User: The target is the excisionase from transposon Tn916, and the binder is a nanobody. Residues are numbered straight along each chain as shown.
Target sequence: MTYPKKVMSLKELAEYTGLPKKYFIEAYRSQDNNFAWKMNPGASNSKIMFDTEEFDAWRLRKLKAEVSAMRRRGCGVA
Starting nanobody: QVQLAETGGGLVQPGGARTLSCAASESSGNISEMGWYRQAPGKPRELVAEIANNGRTYYGDSLKGRFTISRDNAANTVNLQMNNLAPEDTALYYCNAYLIGEDGNYKYWGQGTQVTVSS

This is the structural model for those sequences.
């Protein structure tokens, strides 16, 4: 996916992509999150920033894992 | 709802060391960070250290590298190693859990554990 900036806030990403904020919050919470961080740790209202290249790589890895799991389960619809 | 249980407080001599531990309930899948705050009498509660699910850490400005936060790989336990303790470190230390939501952020607090530094 092509992003307008190398670093974008969670709010900017939700607006740009049209995806729900929940999607990005869940990505931020993941244990393998290597792409997002709080701008001002300790503040109650810190922005969450994303490295868009690392985020896209993470999304691709999750997609590949999901497709592999579906093939092993032998999903029979079609 | 998150429940937090702190251990490890007590009396320590100046220059001494102590480890605080905090366990969160296993129903806490929404936690994004865990950490420690402290409050001395008559002073506001201040951040000591914070650690995110991915291991990223942040420390309060006044600690001068004497404190180290760490997280158990089982996910819901955090430890605070405190070294070279001084009387100004005397405070009630609170474990906290920070949850990020669509409608806002929530902080949950433990009951606190007292650390007292005196000769």
């Amino acid at each position: 996916m092509t992003y307008p900036k190398k670093v974008m806030s969670l709010k900017e990403l939700a607006e740009y992509t049209g995806l729900p904020k929940k999607y990005f919050i869940e990505a931020y919470r993941s244990q393998d999150n290597n792409f997002a961080w709080k701008m001002n740790p300790g503040a109650s209202n810190s922005k969450i920033m994303f490295d868009t290249e690392e985020f896209d790589a993470w999304r691709l890895r999750k997609l590949k894992a999901e497709v592999s799991a579906m093939r092993r389960r032998g999903c029979g619809v079609a | 709802q998150v429940q937090l249980a702190e251990t490890g407080g007590g009396l320590v001599q100046p220059g001494g060391a102590r480890t605080l531990s905090c366990a969160a309930s296993e129903s806490s899948g929404n936690i994004s960070e865990m950490g420690w705050y402290r409050q001395a009498p008559g002073k506001p509660r201040e951040l000591v250290a914070e650690i995110a699910n991915n291991g990223r850490t942040y420390y309060g400005d006044s600690l001068k590298g004497r404190f180290t936060i760490s997280r158990d790989n089982a996910a819901n336990t955090v430890n605070l190693q405190m070294n070279n303790l001084a009387p100004e470190d005397t405070a009630l230390y609170y474990c906290n859990a920070y949850l990020i939501g669509e409608d806002g952020n929530y902080k949950y607090w433990g009951q606190g554990t007292q650390v007292t530094v005196s000769s």
Nothing here was made or tested in a lab; the structures and the binding effects alike are computed predictions. The start is the first parent. Round one puts in three edits together: Y58I in CDR2, with G101W and E102L in CDR3. What happens?

Advisor: Predicted affinity falls sharply, and the parent stays. In the parent, Y58 rests against the target's P41, G101 only grazes I25, and E102 lies against K22 on a target helix while its side chain hydrogen-bonds to K22's backbone. With the edits, the model no longer settles on a way for the binder to sit, so no new contacts can be read. Leucine cannot make E102's hydrogen bond, which may be part of the loss, but three edits came together and none can be singled out.

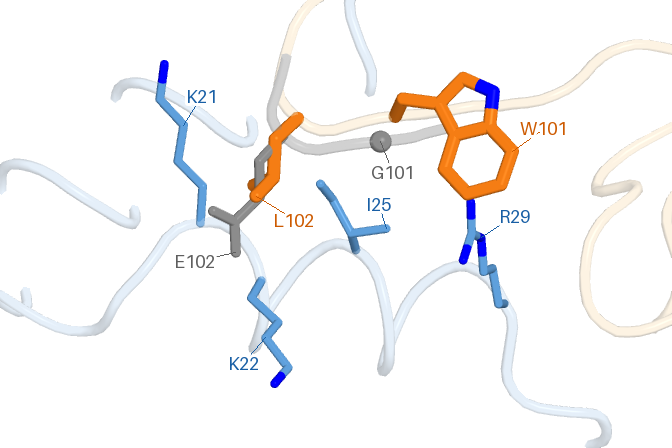
G101W and E102L near the target's K21, K22, I25 and R29, with the old side chains in gray, the new ones in orange and the target's residues in blue. Throughout, dashed lines are the polar contacts of just the one model drawn; some don't hold up in repeat predictions, and the text doesn't count them.

User: Round two pairs S32R in CDR1 with I100L in CDR3. S32 sits by the target's Y28 and R29. Does the pair help?

Advisor: It doesn't: predicted affinity drops a long way, and the edits are not kept. The parent's S32 touches Y28 and R29, while I100 nestles among I25, Y28 and I48, a greasy patch on the target. The edited binder has no dependable predicted placement. One plausible reason is that S32R sets a positive charge beside the target's own positive R29. Leucine for isoleucine is a gentler change, though this round cannot separate the two.

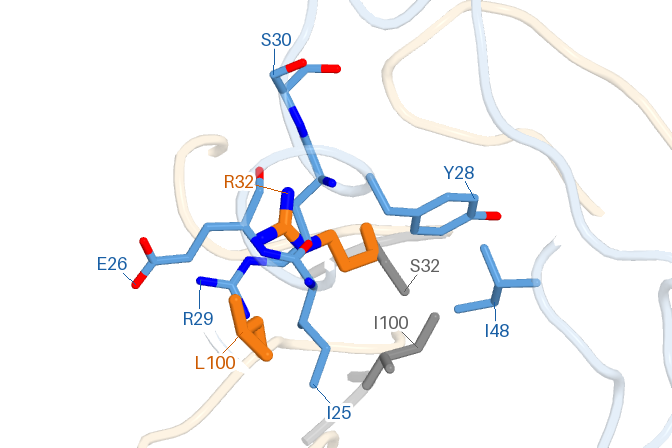
S32R and I100L laid onto the parent's pose, beside the target's I25, E26, Y28, R29, S30 and I48.

User: Round three is a single edit, G101L, at the CDR3 position that grazes I25.

Advisor: Predicted affinity rises, so G101L is carried forward and the design bearing it becomes the parent. L101 itself still makes only light contact with I25. The visible change is next door, where E102's backbone gains a hydrogen bond to the target's K21. A greasy side chain near I25 is reasonable chemistry, but the direct contact is too slight to account for the gain by itself.

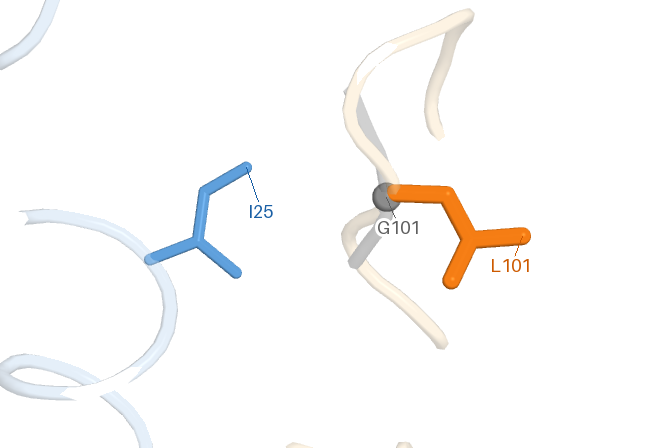
G101L beside the target's I25.

User: In round four, Y58F and L101F go in together. One strips a hydroxyl from the CDR2 tyrosine, the other puts a ring where the new leucine is. Which way does it go?

Advisor: Neither way; predicted affinity stays about level, and the parent keeps Y58 and L101. F58 still lies against P41 as the tyrosine did, and F101 grazes I25 just as the leucine does. E102's backbone loses its hydrogen bond to K21, with no clear cost overall. The likely reading is that both swaps keep the greasy character of their positions, although two edits together could also hide small opposing effects.

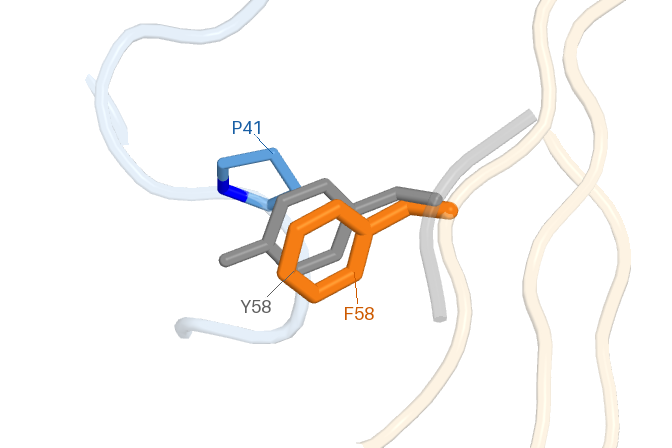
Y58F beside the target's P41.

User: Round five changes three CDR2 residues: E50Q, R56N and Y58F. What do they do in the parent?

Advisor: E50 forms a salt bridge with the target's K38, R56 hydrogen-bonds through its side chain to A36's backbone and lies along W37, and Y58 covers P41. With all three edits in, predicted affinity falls steeply and the binder's modelled position becomes unreliable. The parent is unchanged. Glutamine is uncharged and cannot pair with K38, so losing that salt bridge is a fair suspect. The round does not isolate it from the other two edits.

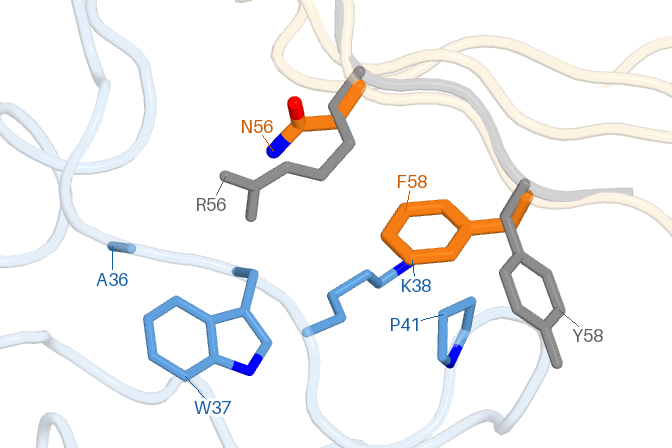
R56N and Y58F laid onto the parent's pose, beside the target's A36, W37, K38 and P41.

User: Round six is N54D alone, also in CDR2. The two side chains are almost the same size. Does the target notice?

Advisor: Very much so: predicted affinity falls sharply, and N54 stays. In the parent, N54 sits against Q31 and N33 in a target loop, and its side chain hydrogen-bonds to N33's backbone. With aspartate there, the model finds no trustworthy placement for the binder. As size hardly changes, the added negative charge is the likelier culprit. This time a single edit bears the whole loss.

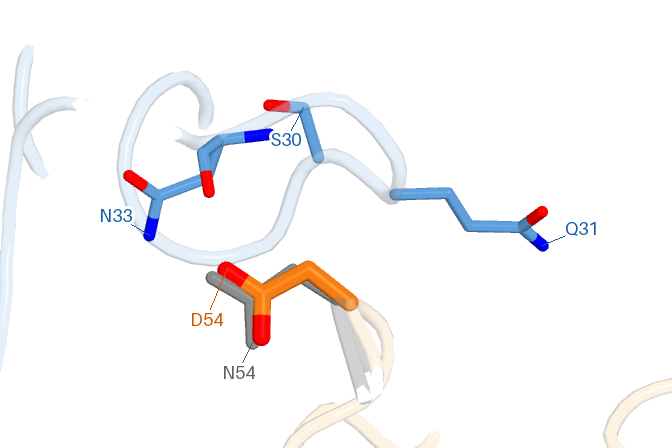
N54D laid onto the parent's pose, beside the target's S30, Q31 and N33.

User: Round seven returns to position 56 with R56Q on its own. That removes a positive charge but keeps a polar side chain.

Advisor: Predicted affinity barely moves, and the parent keeps its arginine. R56 has a hydrogen bond to A36's backbone and good contact with W37; Q56 only brushes both residues. The weaker contacts would suggest a loss, yet none is predicted. Perhaps R56 contributes less than its contacts imply.

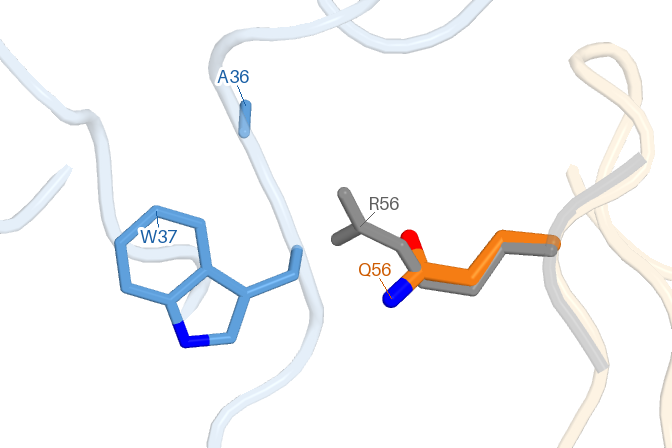
R56Q beside the target's A36 and W37.

User: Round eight is G29T in CDR1. Can a side chain be added there?

Advisor: Apparently it can, but to no benefit: predicted affinity is about the same, and G29 stays in the parent. The glycine's backbone hydrogen-bonds to the target's R29, and with threonine that bond gives way to a light touch on the same residue. That bond may simply be worth little here.

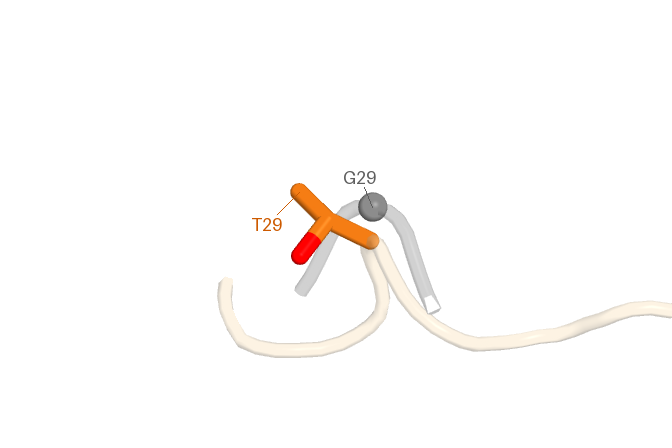
G29T in CDR1, with no target residue close enough to be drawn.

User: Round nine combines N30G in CDR1, N54L in CDR2 and E102L in CDR3.

Advisor: Predicted affinity falls heavily, and none of the three is kept. N30 merely skims the target's R29, so it has little to lose. N54 has its contacts with Q31 and N33, and E102 holds K22 through its side chain and K21 through its backbone. The edited binder has no settled pose. Leucine at 54 or 102 cannot replace a side-chain hydrogen bond, which probably hurts, but the shares of blame stay unknown.

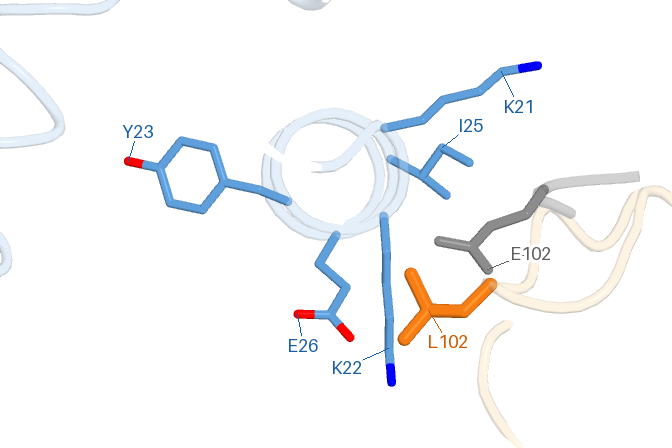
E102L laid onto the parent's pose, beside the target's K21, K22, Y23, I25 and E26.

User: Round ten tries N54H together with Y98W, a larger aromatic in CDR3. How does that compare with the parent?

Advisor: Far worse, with predicted affinity dropping sharply and the parent unchanged. Y98 lies against the target's K38, and N54 makes its usual contacts with Q31 and N33. Once both are replaced, the predicted placement falls apart. Histidine is bulkier than asparagine and may not fit N54's place against the loop. What Y98W contributes cannot be told from this pair.

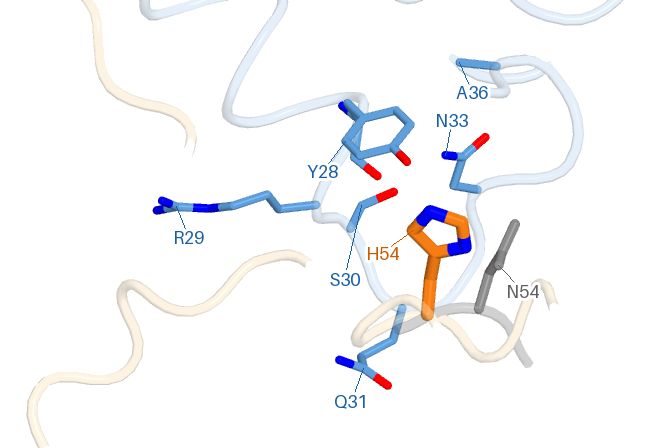
N54H near the target's Y28, R29, S30, Q31, N33 and A36.

User: Round eleven pairs N53R in CDR2 with N105Q in CDR3. N53 hydrogen-bonds through its side chain to the backbone of the target's R29, while N105 only skims N45 and S46.

Advisor: Predicted affinity rises, and both edits are carried forward in a new parent. R53 gives up that hydrogen bond but lies against R29. Q105 now sits firmly on N45, and its side chain hydrogen-bonds to S46's backbone. S32 loses its contact with Y28. Glutamine is one carbon longer than asparagine, which probably helps it reach the loop. Because the edits arrive together, the gain belongs to the pair.

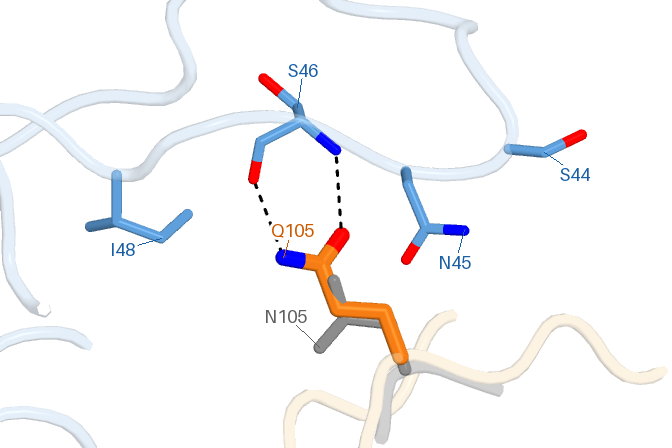
N105Q beside the target's S44, N45, S46 and I48.

User: Round twelve is I100F, a ring in the greasy patch formed by I25, Y28 and I48. Is more contact better?

Advisor: Not here: predicted affinity falls sharply, and I100 stays. F100 keeps all three neighbours, adds L10, and retains the backbone hydrogen bond to R29. Elsewhere, R53 loses its contact with R29. The contacts do not really explain so large a drop; the ring may be too bulky for the spot.

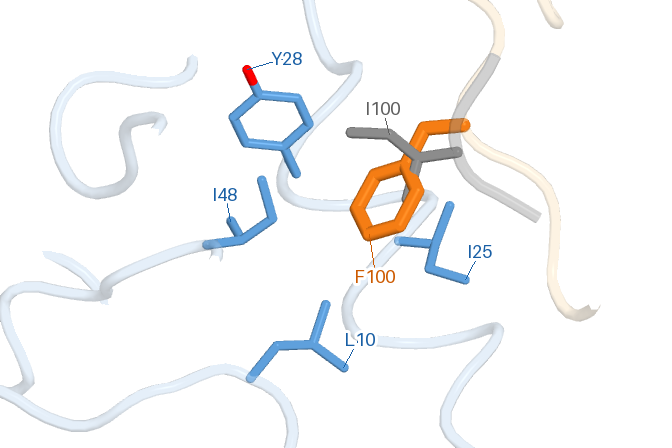
I100F among the target's L10, I25, Y28 and I48.

User: Round thirteen shortens an acid in CDR1: E33D. What does E33 do, and does aspartate still do it?

Advisor: It does, and predicted affinity is essentially unchanged, so the parent keeps E33. The glutamate hydrogen-bonds to Y28, touches Y28 and K38, and forms a salt bridge with K38; aspartate repeats all of it. Around it, S32 regains Y28, Y37 touches G42 and Y98 hydrogen-bonds to S46's backbone, while I100 loses its backbone bond to R29. Keeping the negative charge is probably what matters.

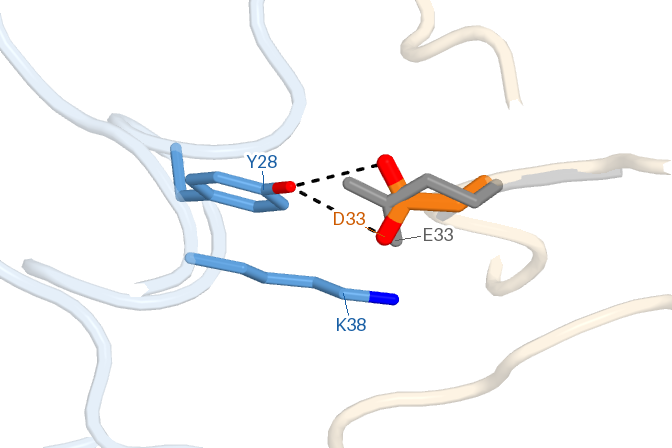
E33D beside the target's Y28 and K38.

User: Round fourteen tests Y98W by itself on the current parent.

Advisor: Predicted affinity falls, and Y98 remains. Instead of lying on K38, W98 shifts to G42 and A43 in the neighbouring loop. N30 gains contact with R29, but G29 loses its backbone bond to R29, K107 loses S44, and E50 loses its salt bridge with K38. The loss of that charge pair is a likely part of the cost.

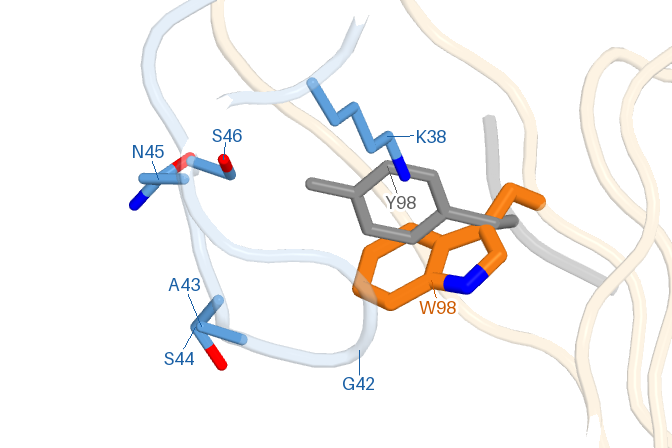
Y98W near the target's K38, G42, A43, S44, N45 and S46.

User: Round fifteen goes back to position 56, now with R56F. Might a ring do well near W37?

Advisor: Predicted affinity falls here too, so R56 stays. The arginine's side chain hydrogen-bonds to A36's backbone, whereas F56 finds no lasting hold on the target. Phenylalanine cannot make that polar bond, and a polar side chain may suit the position better, which is consistent with glutamine holding level.

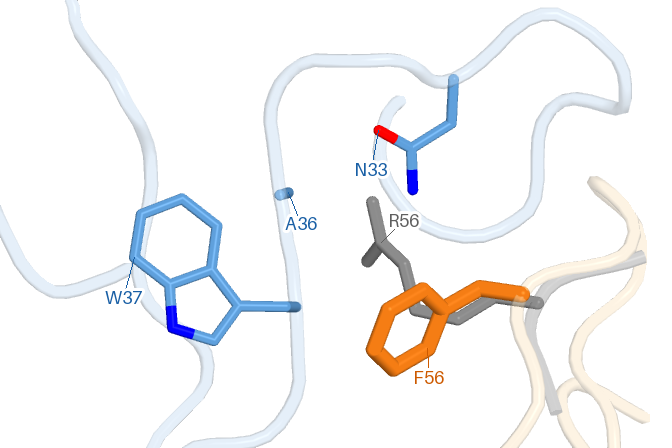
R56F near the target's N33, A36 and W37.

User: Round sixteen brings three edits together: E33D, Y98W and I100L.

Advisor: Predicted affinity rises, and all three are carried forward into a new parent. D33 keeps its hydrogen bond to Y28 and its salt bridge with K38. W98 now rests against Y28, K38 and I48, not the G42 and A43 it met alone. L100 keeps I25, Y28 and I48 but loses the backbone bond to R29. L47, in the framework, gains P41 and G42, and S32 gains Y28; Y37's hydrogen bond to G42's backbone and K107's contact with S44 go. The tryptophan's broad aromatic surface probably helps in this placement, but the credit belongs to the combination.

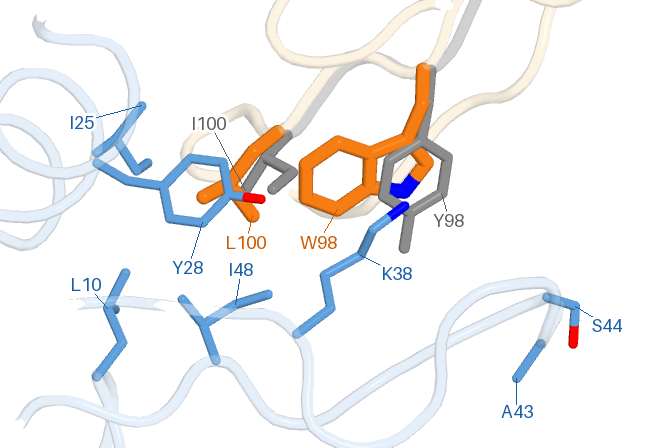
Y98W and I100L among the target's L10, I25, Y28, K38, A43, S44 and I48.

User: Round seventeen pairs N54G in CDR2 with Q105R in CDR3. Can the parent spare those two side chains?

Advisor: Not both at once: predicted affinity falls sharply, and the parent is unchanged. N54 still holds Q31 and N33, and Q105 still holds N45 and S46. The edited binder loses any reliable pose. Glycine has no side chain with which to make N54's contacts, a probable cause, though Q105R may add to the damage.

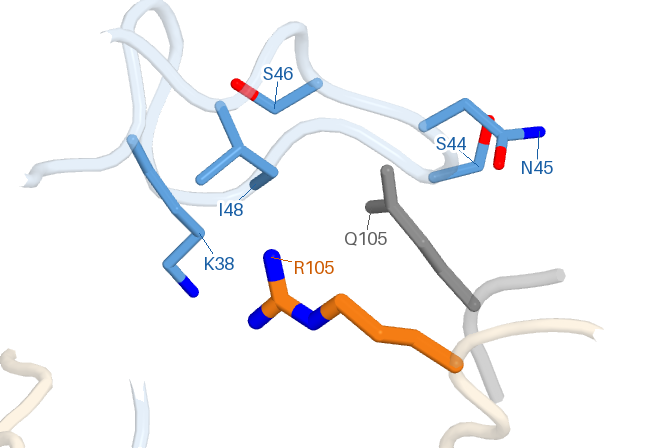
Q105R laid onto the parent's pose, beside the target's K38, S44, N45, S46 and I48.

User: Round eighteen is S32A, which takes a hydroxyl from CDR1.

Advisor: Predicted affinity holds steady, and S32 stays in the parent. The serine touches Y28; the alanine touches Y28 and R29. The hydroxyl is probably not needed, since the parent shows no hydrogen bond from it to the target.

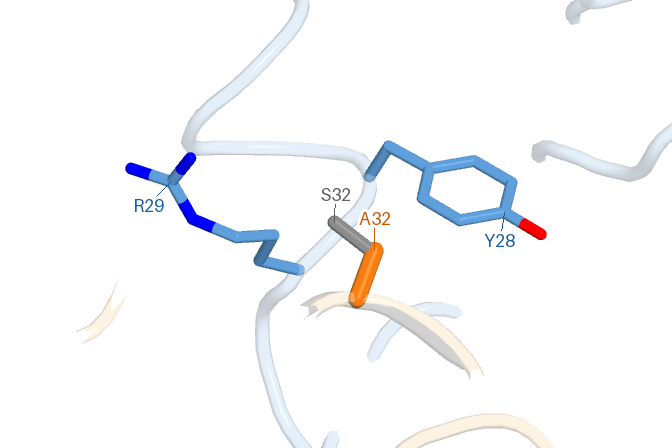
S32A beside the target's Y28 and R29.

User: Round nineteen is N30G alone, at the CDR1 residue that skims R29.

Advisor: This one leaves predicted affinity about where it was, and the parent stands. G30 skims R29 much as the asparagine did. S32 picks up contact with R29, while R53 now has its like charge close to that same residue. A side chain that touches so little probably has little to lose.

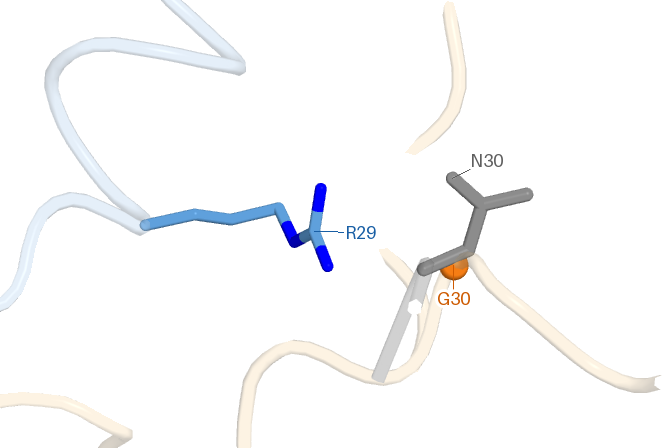
N30G beside the target's R29.

User: Which design is best overall, and how does it compare with the start?

Advisor: The parent from round sixteen is best, with predicted affinity far above the start's. It carries E33D, N53R, Y98W, I100L, G101L and N105Q.
Final nanobody: QVQLAETGGGLVQPGGARTLSCAASESSGNISDMGWYRQAPGKPRELVAEIARNGRTYYGDSLKGRFTISRDNAANTVNLQMNNLAPEDTALYYCNAWLLLEDGQYKYWGQGTQVTVSS

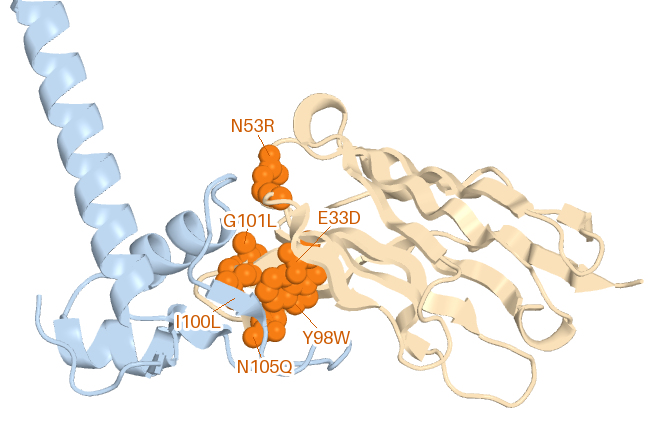
The whole final complex, with the target in pale blue, the binder in pale orange and the side chains that differ from the start as orange spheres.

User: So what does this target want from a binder?

Advisor: The predictions favor negative charge facing K38. Aspartate or glutamate serves at 33, and E50 is best kept, although its only replacement came in company. At 54 they favor asparagine, held against Q31 and N33: aspartate alone is costly, and leucine, histidine and glycine each appear in rounds that fail badly.

The patch around I25, Y28 and I48 favors a branched greasy side chain at 100. Isoleucine and leucine both appear in good designs, while phenylalanine is too much. Leucine also does well at 101. Tryptophan at 98 depends on its surroundings: it hurts alone but belongs to a winning trio with D33 and L100.

At the edges, E102 is worth keeping for its hold on K21 and K22, as both rounds with leucine there fail, though never with leucine alone. Q105 suits N45 and S46, and R53 lies against R29, but those two gained as a pair. Position 56 accepts arginine or glutamine and does worse with phenylalanine. Y58 is safe against P41; phenylalanine there held level in one pairing.

Positions 29, 30 and 32 offer little: threonine, glycine and alanine, respectively, change almost nothing. Arginine at 32 is best avoided, since it failed beside I100L, an edit that later features in the best design. Above all, the predictions favor matching charge, size and polarity to each spot over simply adding contact.